The target was the anti-sigma factor antagonist from Micromonospora.

Target sequence: MIPIPTWQHHVRVEHDRSVLTLSGEIDVNAAARLLDLLTATINTAELVEVDVHAVEFIDSTVISALITARNTATAVGRRLVLVNATGRVRRILQITGVLDSLLPGSS

Starting minibinder sequence: PSEEEREERRRRIAAGIAYDIRKLARALKKAKSPKEKDDIAEDILAYLPRLPPEEREEMIRELEEDPELVEAFRRYRERKRRQ

Every structure and every shift in binding described here came from computation, not from measurement.

## Round 1: A46→R + Y47→F

Once A46→R + Y47→F was adopted, the binder was predicted to grip the target more tightly. On the binder's second helix, A46 had only grazed the target's F57 and R88. Arginine lay against both and formed a salt bridge with target E25, despite sharing R88's positive charge. F47 kept the tyrosine's packing against target F57, D59 and I92 but, lacking a hydroxyl, lost the hydrogen bond to the I58 backbone. Either mutation could have supplied the gain, and the pair became the baseline.

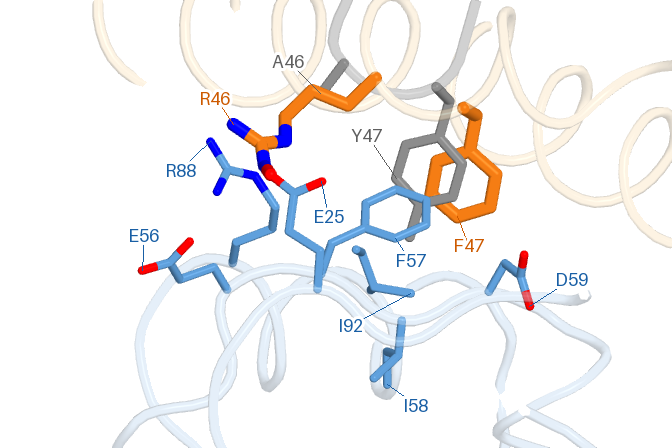
A46→R + Y47→F near target E25, F57, R88 and I92, with old side chains gray, new ones orange and target residues blue. Here and below, any dashes link polar atoms that lie close in one sampled model; the discussion ignores those that don't recur across predictions.

## Round 2: R46→Y + R50→K

Predicted affinity for R46→Y + R50→K was badly compromised. In the baseline, both second-helix arginines paired with target E25, and R50 also paired with target D27. The variant had no reliable placement on the target and was dropped. Tyrosine removes a charge and lysine offers fewer hydrogen-bond donors, which may have left this acidic patch poorly matched.

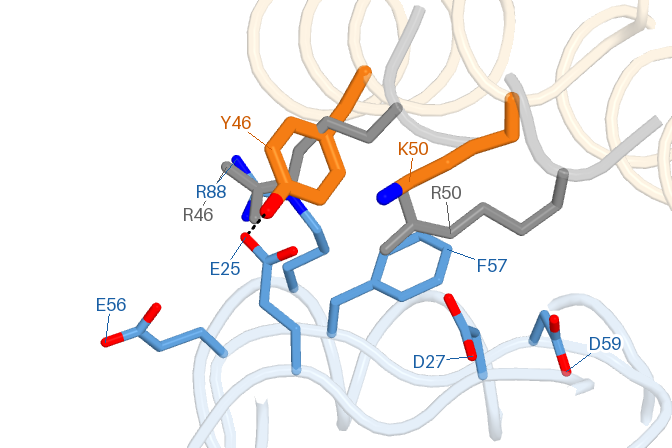
R46→Y + R50→K beside target E25, D27 and F57.

## Round 3: D20→H

In silico, D20→H lowered affinity sharply. D20, on the binder's first helix, had hydrogen-bonded to both the side chain and the backbone of target S60. No convincing complex emerged with histidine, perhaps because its bulkier ring could not reproduce the bonds of a compact carboxylate. D20 stayed.

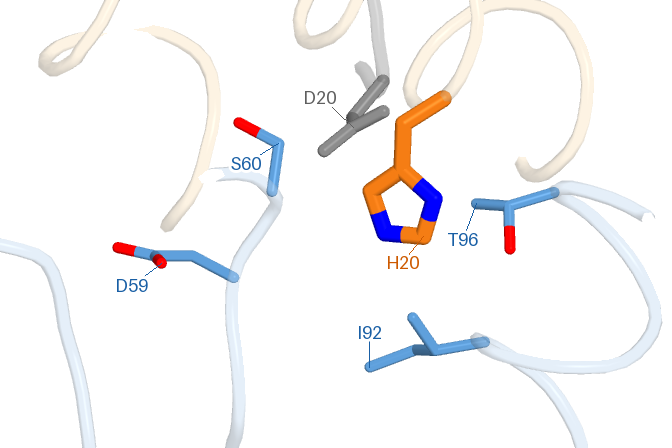
D20→H with target D59, S60, I92 and T96.

## Round 4: I40→W

With I40→W in place, modelled binding fell steeply. Isoleucine on the second helix had rested against target I95, and tryptophan touched both I95 and R91. Meanwhile, binder A27 lost touch with I95, and binder K23 moved its hydrogen bond from the target backbone at T96 to I95. The large ring seems to have disturbed the fit of its neighbours, and it was not kept.

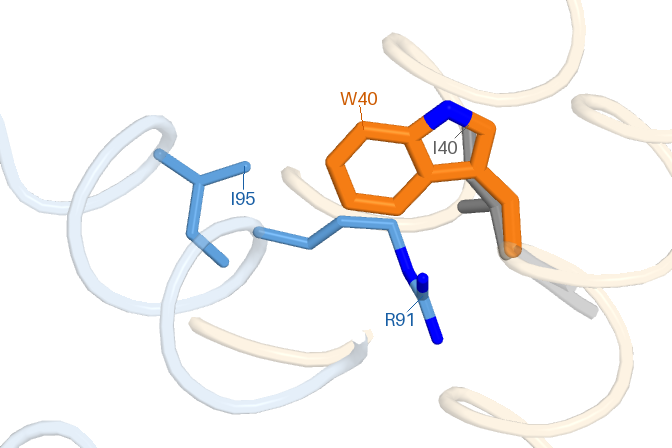
I40→W next to target R91 and I95.

## Round 5: R46→Y + R50→V

According to the prediction, R46→Y + R50→V made the binder far worse at holding the target. The binder settled in a different pose, with Y46 hydrogen-bonded to the backbone of target E56 and V50 lying against target F57, D59 and I92. These contacts apparently could not replace the arginines' salt bridges to target E25 and D27, and the baseline stood.

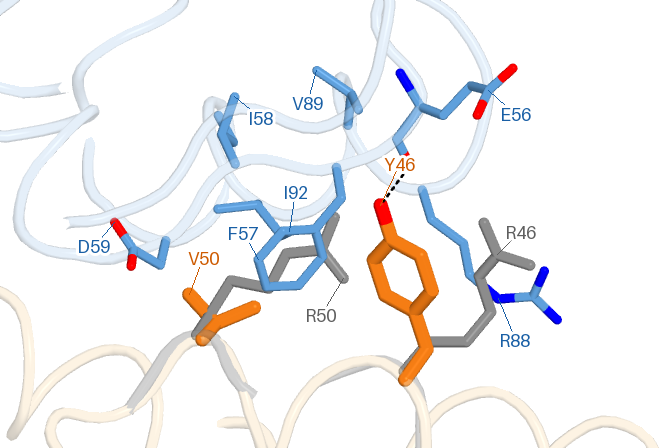
R46→Y + R50→V near target E56, F57, D59 and I92, with the old binder laid onto the new pose.

## Round 6: K23→L + R50→Y

When introduced into this binder, K23→L + R50→Y severely impaired predicted binding. K23, on the first helix, had donated a hydrogen bond to the backbone of target T96, while R50 had bridged to target E25 and D27. Leucine's side chain cannot make that bond, and tyrosine carries no positive charge. The discarded variant gave no dependable structure, and either loss could have mattered.

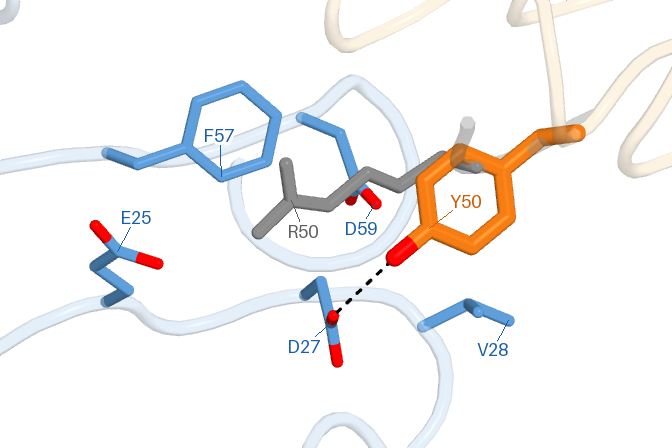
R50→Y beside target E25, D27 and F57.

## Round 7: L24→G

The L24→G variant was expected to bind much more loosely. L24 had given the first helix a hydrophobic contact with target I95, and without it the binder could not be placed with confidence. Glycine removes the side chain and also tends to destabilize helices, so both effects may have contributed. Leucine was retained.

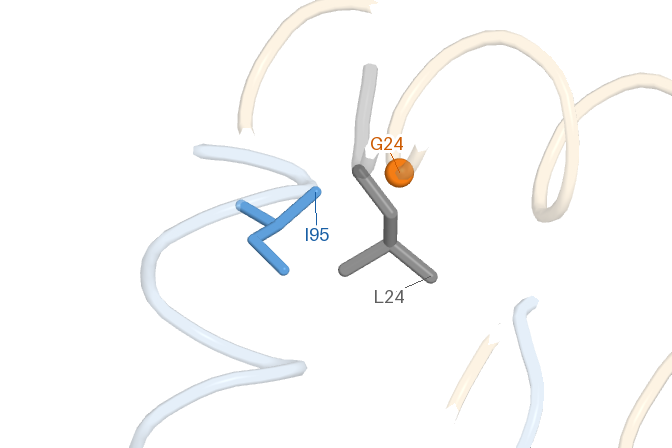
L24→G and target I95.

## Round 8: I13→F + D39→E

Computed affinity for I13→F + D39→E was reduced. On the first helix, I13 had touched target V28 and T61, whereas phenylalanine kept only V28. On the second, E39 preserved the aspartate's salt bridge with target R91. Binder I17 and D43 gained contacts with target D59 and I92, respectively. The lost T61 contact is a plausible cause, but neither mutation was tried alone, and both were set aside.

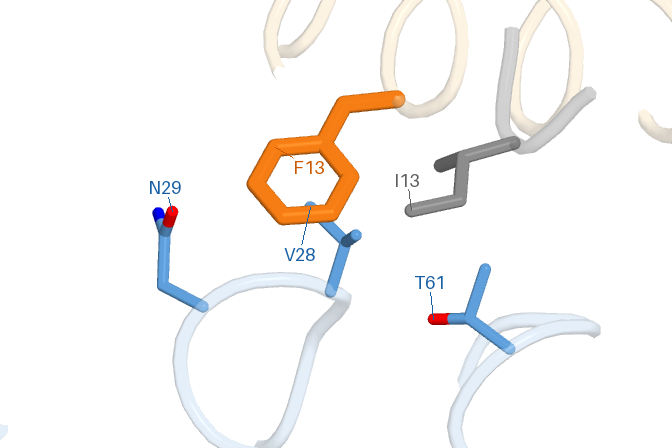
I13→F among target V28, N29 and T61.

## Round 9: L24→N + R46→W

In silico, L24→N + R46→W cost a great deal of affinity. A polar asparagine replaced the leucine that had met target I95, and an uncharged tryptophan replaced the arginine that had paired with target E25. Both look like chemical mismatches, though there was no trustworthy pose to confirm this. The baseline was unchanged.

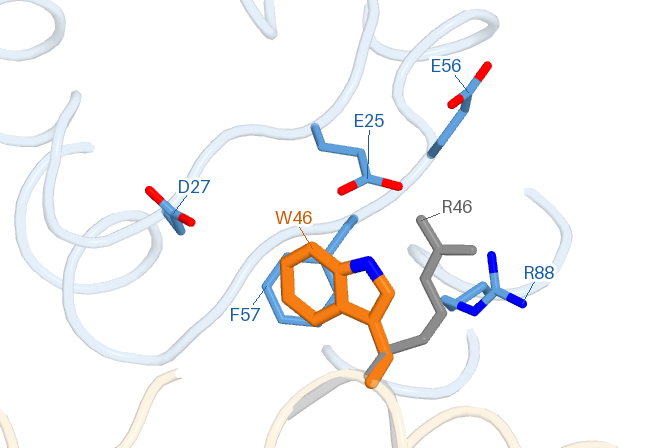
R46→W near target E25, F57 and R88, with the variant laid onto the earlier design's pose.

## Round 10: D39→P

With D39→P in place, predicted binding rose. Proline gave up the salt bridge to target R91 but still leaned against that residue. Elsewhere, the backbone of binder G16 gained a hydrogen bond to target S60, binder D43 reached target I92, and binder D20 lost its bond to the S60 backbone.

The local contacts do not explain the gain. Proline restricts the backbone, and early in the second helix it may have subtly adjusted how the binder sat. This design became the baseline.

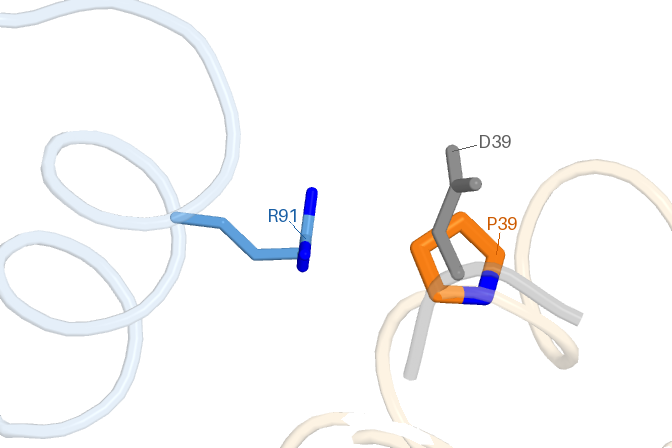
D39→P beside target R91.

## Round 11: I17→V

The prediction had I17→V making the binder much worse at holding the target. I17, on the first helix, had only brushed target S60, yet removing a single methylene group left no credible bound arrangement. So faint a contact does not account for the result. Valine was rejected.

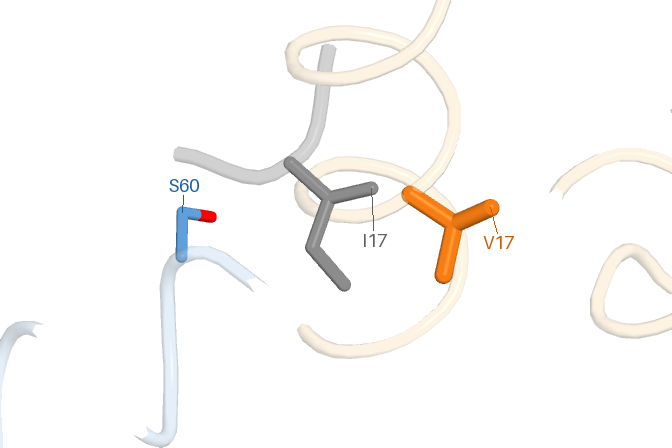
I17→V near target S60.

## Round 12: E42→Q + R50→N

Introducing E42→Q + R50→N greatly weakened modelled binding. Both mutations neutralized second-helix residues that had formed salt bridges, E42 with target R88 and R50 with target E25 and D27. The variant's position on the target was uncertain, but lost charge pairing is a reasonable explanation. Neither mutation went forward.

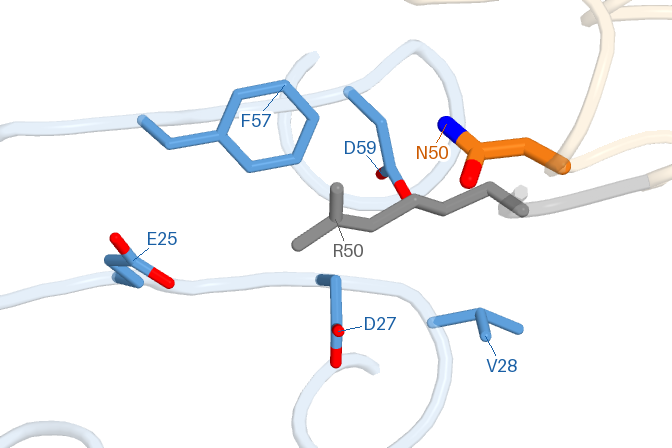
R50→N with target E25, D27, F57 and D59.

## Round 13: I40→V + D43→K

Once it carried I40→V + D43→K, the binder was predicted to hold on far more loosely. I40 had touched target I95, and nearby D43 had formed salt bridges with target R88 and R91. The binder shifted to another pose in which neither new residue made a lasting contact. Repulsion between lysine and those arginines may have driven the move, although the shorter valine could have contributed. The pair was dropped.

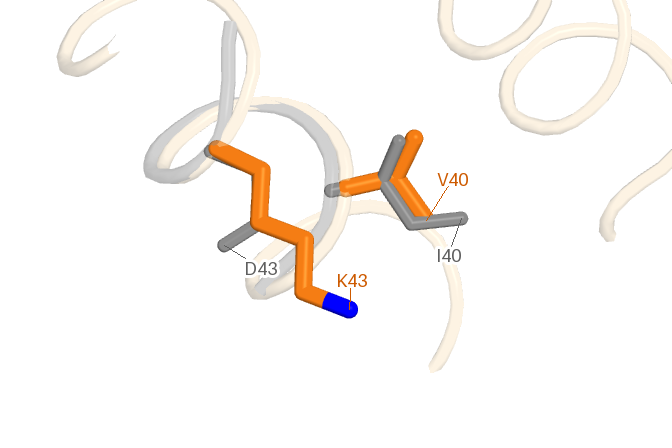
I40→V + D43→K, with the old binder laid onto the new pose and no target residue close enough to draw.

## Round 14: I17→Q + P39→W

Expected affinity for I17→Q + P39→W was heavily compromised. Glutamine only skimmed target V28 and D59, and tryptophan lay against target R91 as proline had. Farther away, binder G16 and K23 lost their hydrogen bonds to target S60 and T96, and binder D43 left target I92, although binder D20 regained the S60 backbone. The damage may therefore have been indirect. The baseline held.

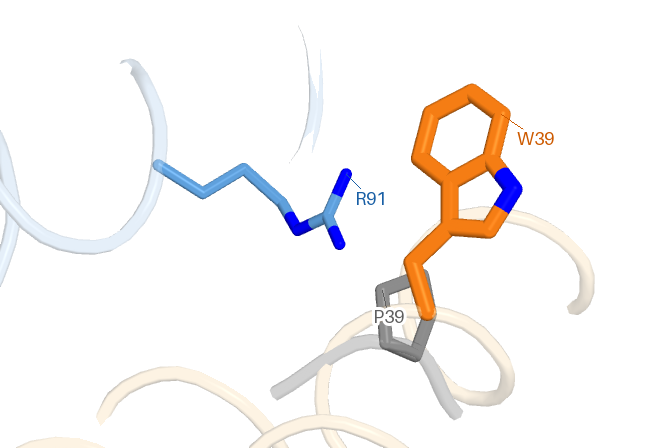
P39→W next to target R91.

## Round 15: I17→N + E42→D

In silico, I17→N + E42→D raised affinity for the target. Where isoleucine had hardly made contact, N17 nestled against target D59 and hydrogen-bonded with both the side chain and the backbone of target S60. The shorter D42 kept the salt bridge to target R88, while binder D43 lost its contact with target I92.

The new hydrogen bonds are an appealing explanation, since asparagine may have the polarity that valine lacked and a more suitable length than glutamine. Its effect was not isolated, however, and both mutations entered the baseline.

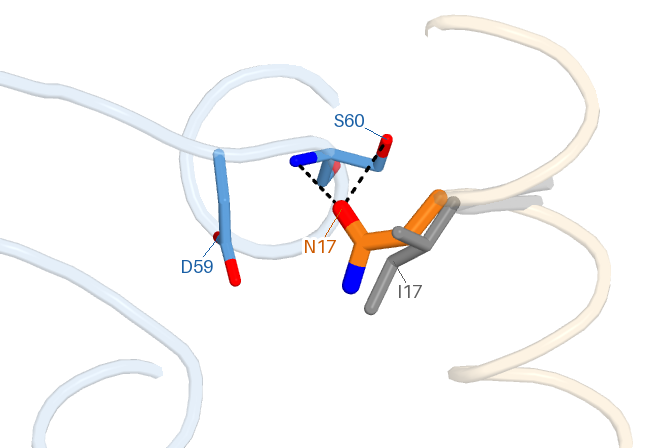
I17→N beside target D59 and S60.

## Round 16: D42→Y + D43→W

With D42→Y + D43→W in place, computed binding plunged. Y42 lay against target R88, while W43 spread across target F57, R88, V89 and I92 and bonded to the R88 backbone. But the aspartates' salt bridges to R88 and R91 vanished, and binder N17 lost much of its hold on target D59 and S60. Extra packing appears to have been a poor trade for complementary charge, so the aspartates stayed.

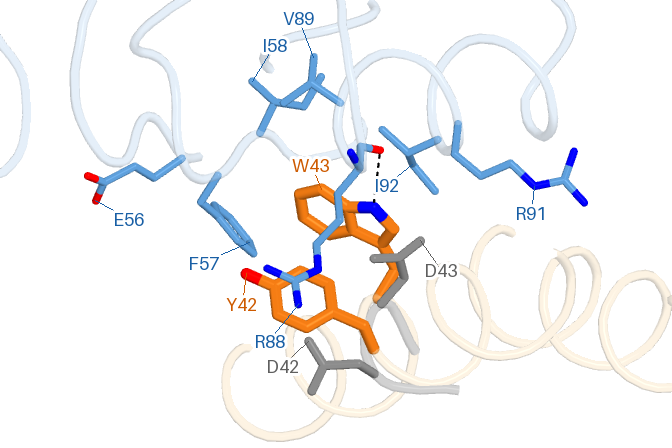
D42→Y + D43→W among target F57, R88, V89, R91 and I92.

## Round 17: L24→P + R46→T

According to the prediction, L24→P + R46→T left the binder far less able to hold the target. No well-defined complex was found. Proline may have distorted the first helix where L24 had met target I95, and a short, neutral threonine could not replace R46's salt bridge to target E25. Both mutations were discarded.

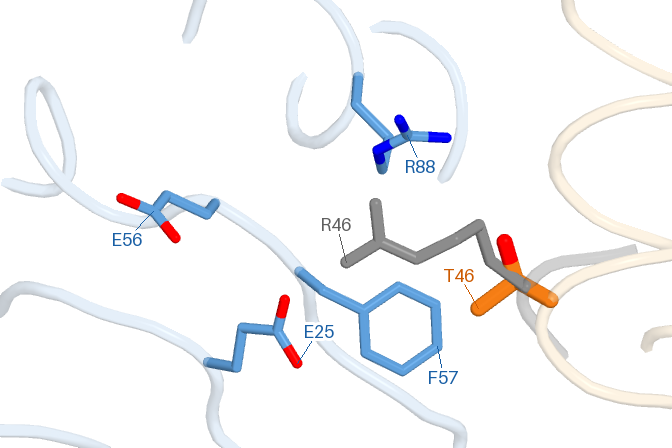
R46→T near target E25, F57 and R88, with the variant laid onto the earlier design's pose.

## Round 18: K23→L

When introduced alone, K23→L strongly impaired predicted binding. Leucine still touched target T96 but could not make lysine's hydrogen bond to its backbone. Binder I13 also lost target T61, and binder N17 loosened from target D59 and S60, even as binder D20 gained contact with S60. This suggests that the lysine helped position the first helix, and it remained in the baseline.

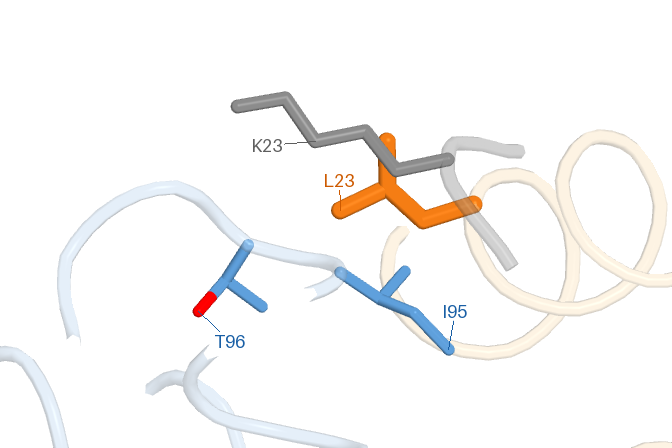
K23→L beside target I95 and T96.

## What this target wants

The best design came from round 15. It carried I17→N + D39→P + E42→D + A46→R + Y47→F and was predicted to bind far better than the starting binder, with a confidently modelled interface.

Final sequence: PSEEEREERRRRIAAGNAYDIRKLARALKKAKSPKEKDPIADDILRFLPRLPPEEREEMIRELEEDPELVEAFRRYRERKRRQ

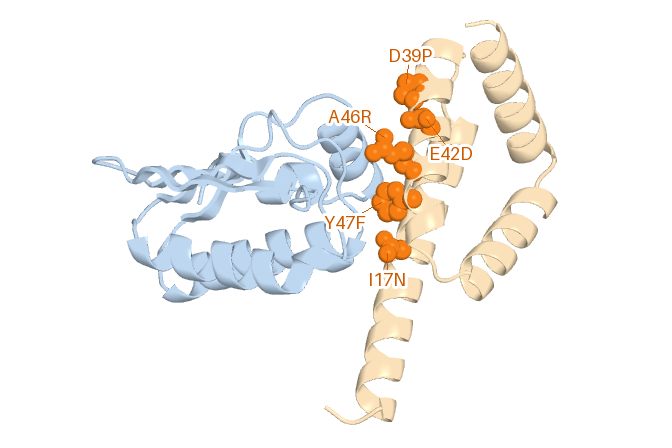
The whole final complex, with the target pale blue, the binder pale orange and the side chains that differ from the start as orange spheres.

On the binder's first helix, the predictions favor compact polar residues, N17 and D20, to hydrogen-bond with target S60, and a long donor, K23, to reach the backbone of target T96. Aliphatic side chains flank them: binder I13 meets target V28 and T61, while binder L24 and A27 join the second helix's I40 around target I95.

On the second helix, they favor complementary charge. Acidic residues at binder positions 42 and 43 face the basic patch of target R88 and R91, and arginines at 46 and 50 face the acidic patch of target E25 and D27. Between them, binder F47 supplies an aromatic surface for target F57 and I92. Binder position 39 did well as proline, without a salt bridge.

The predictions argue against neutralizing or reversing the charges at 42, 43, 46 and 50, though that evidence came entirely from paired mutations. Single mutations warn against histidine at 20, leucine at 23, glycine at 24, tryptophan at 40 and even valine at 17. Bulk alone is not favored either, as large aromatic replacements sometimes touched more of the target while predicted binding fell.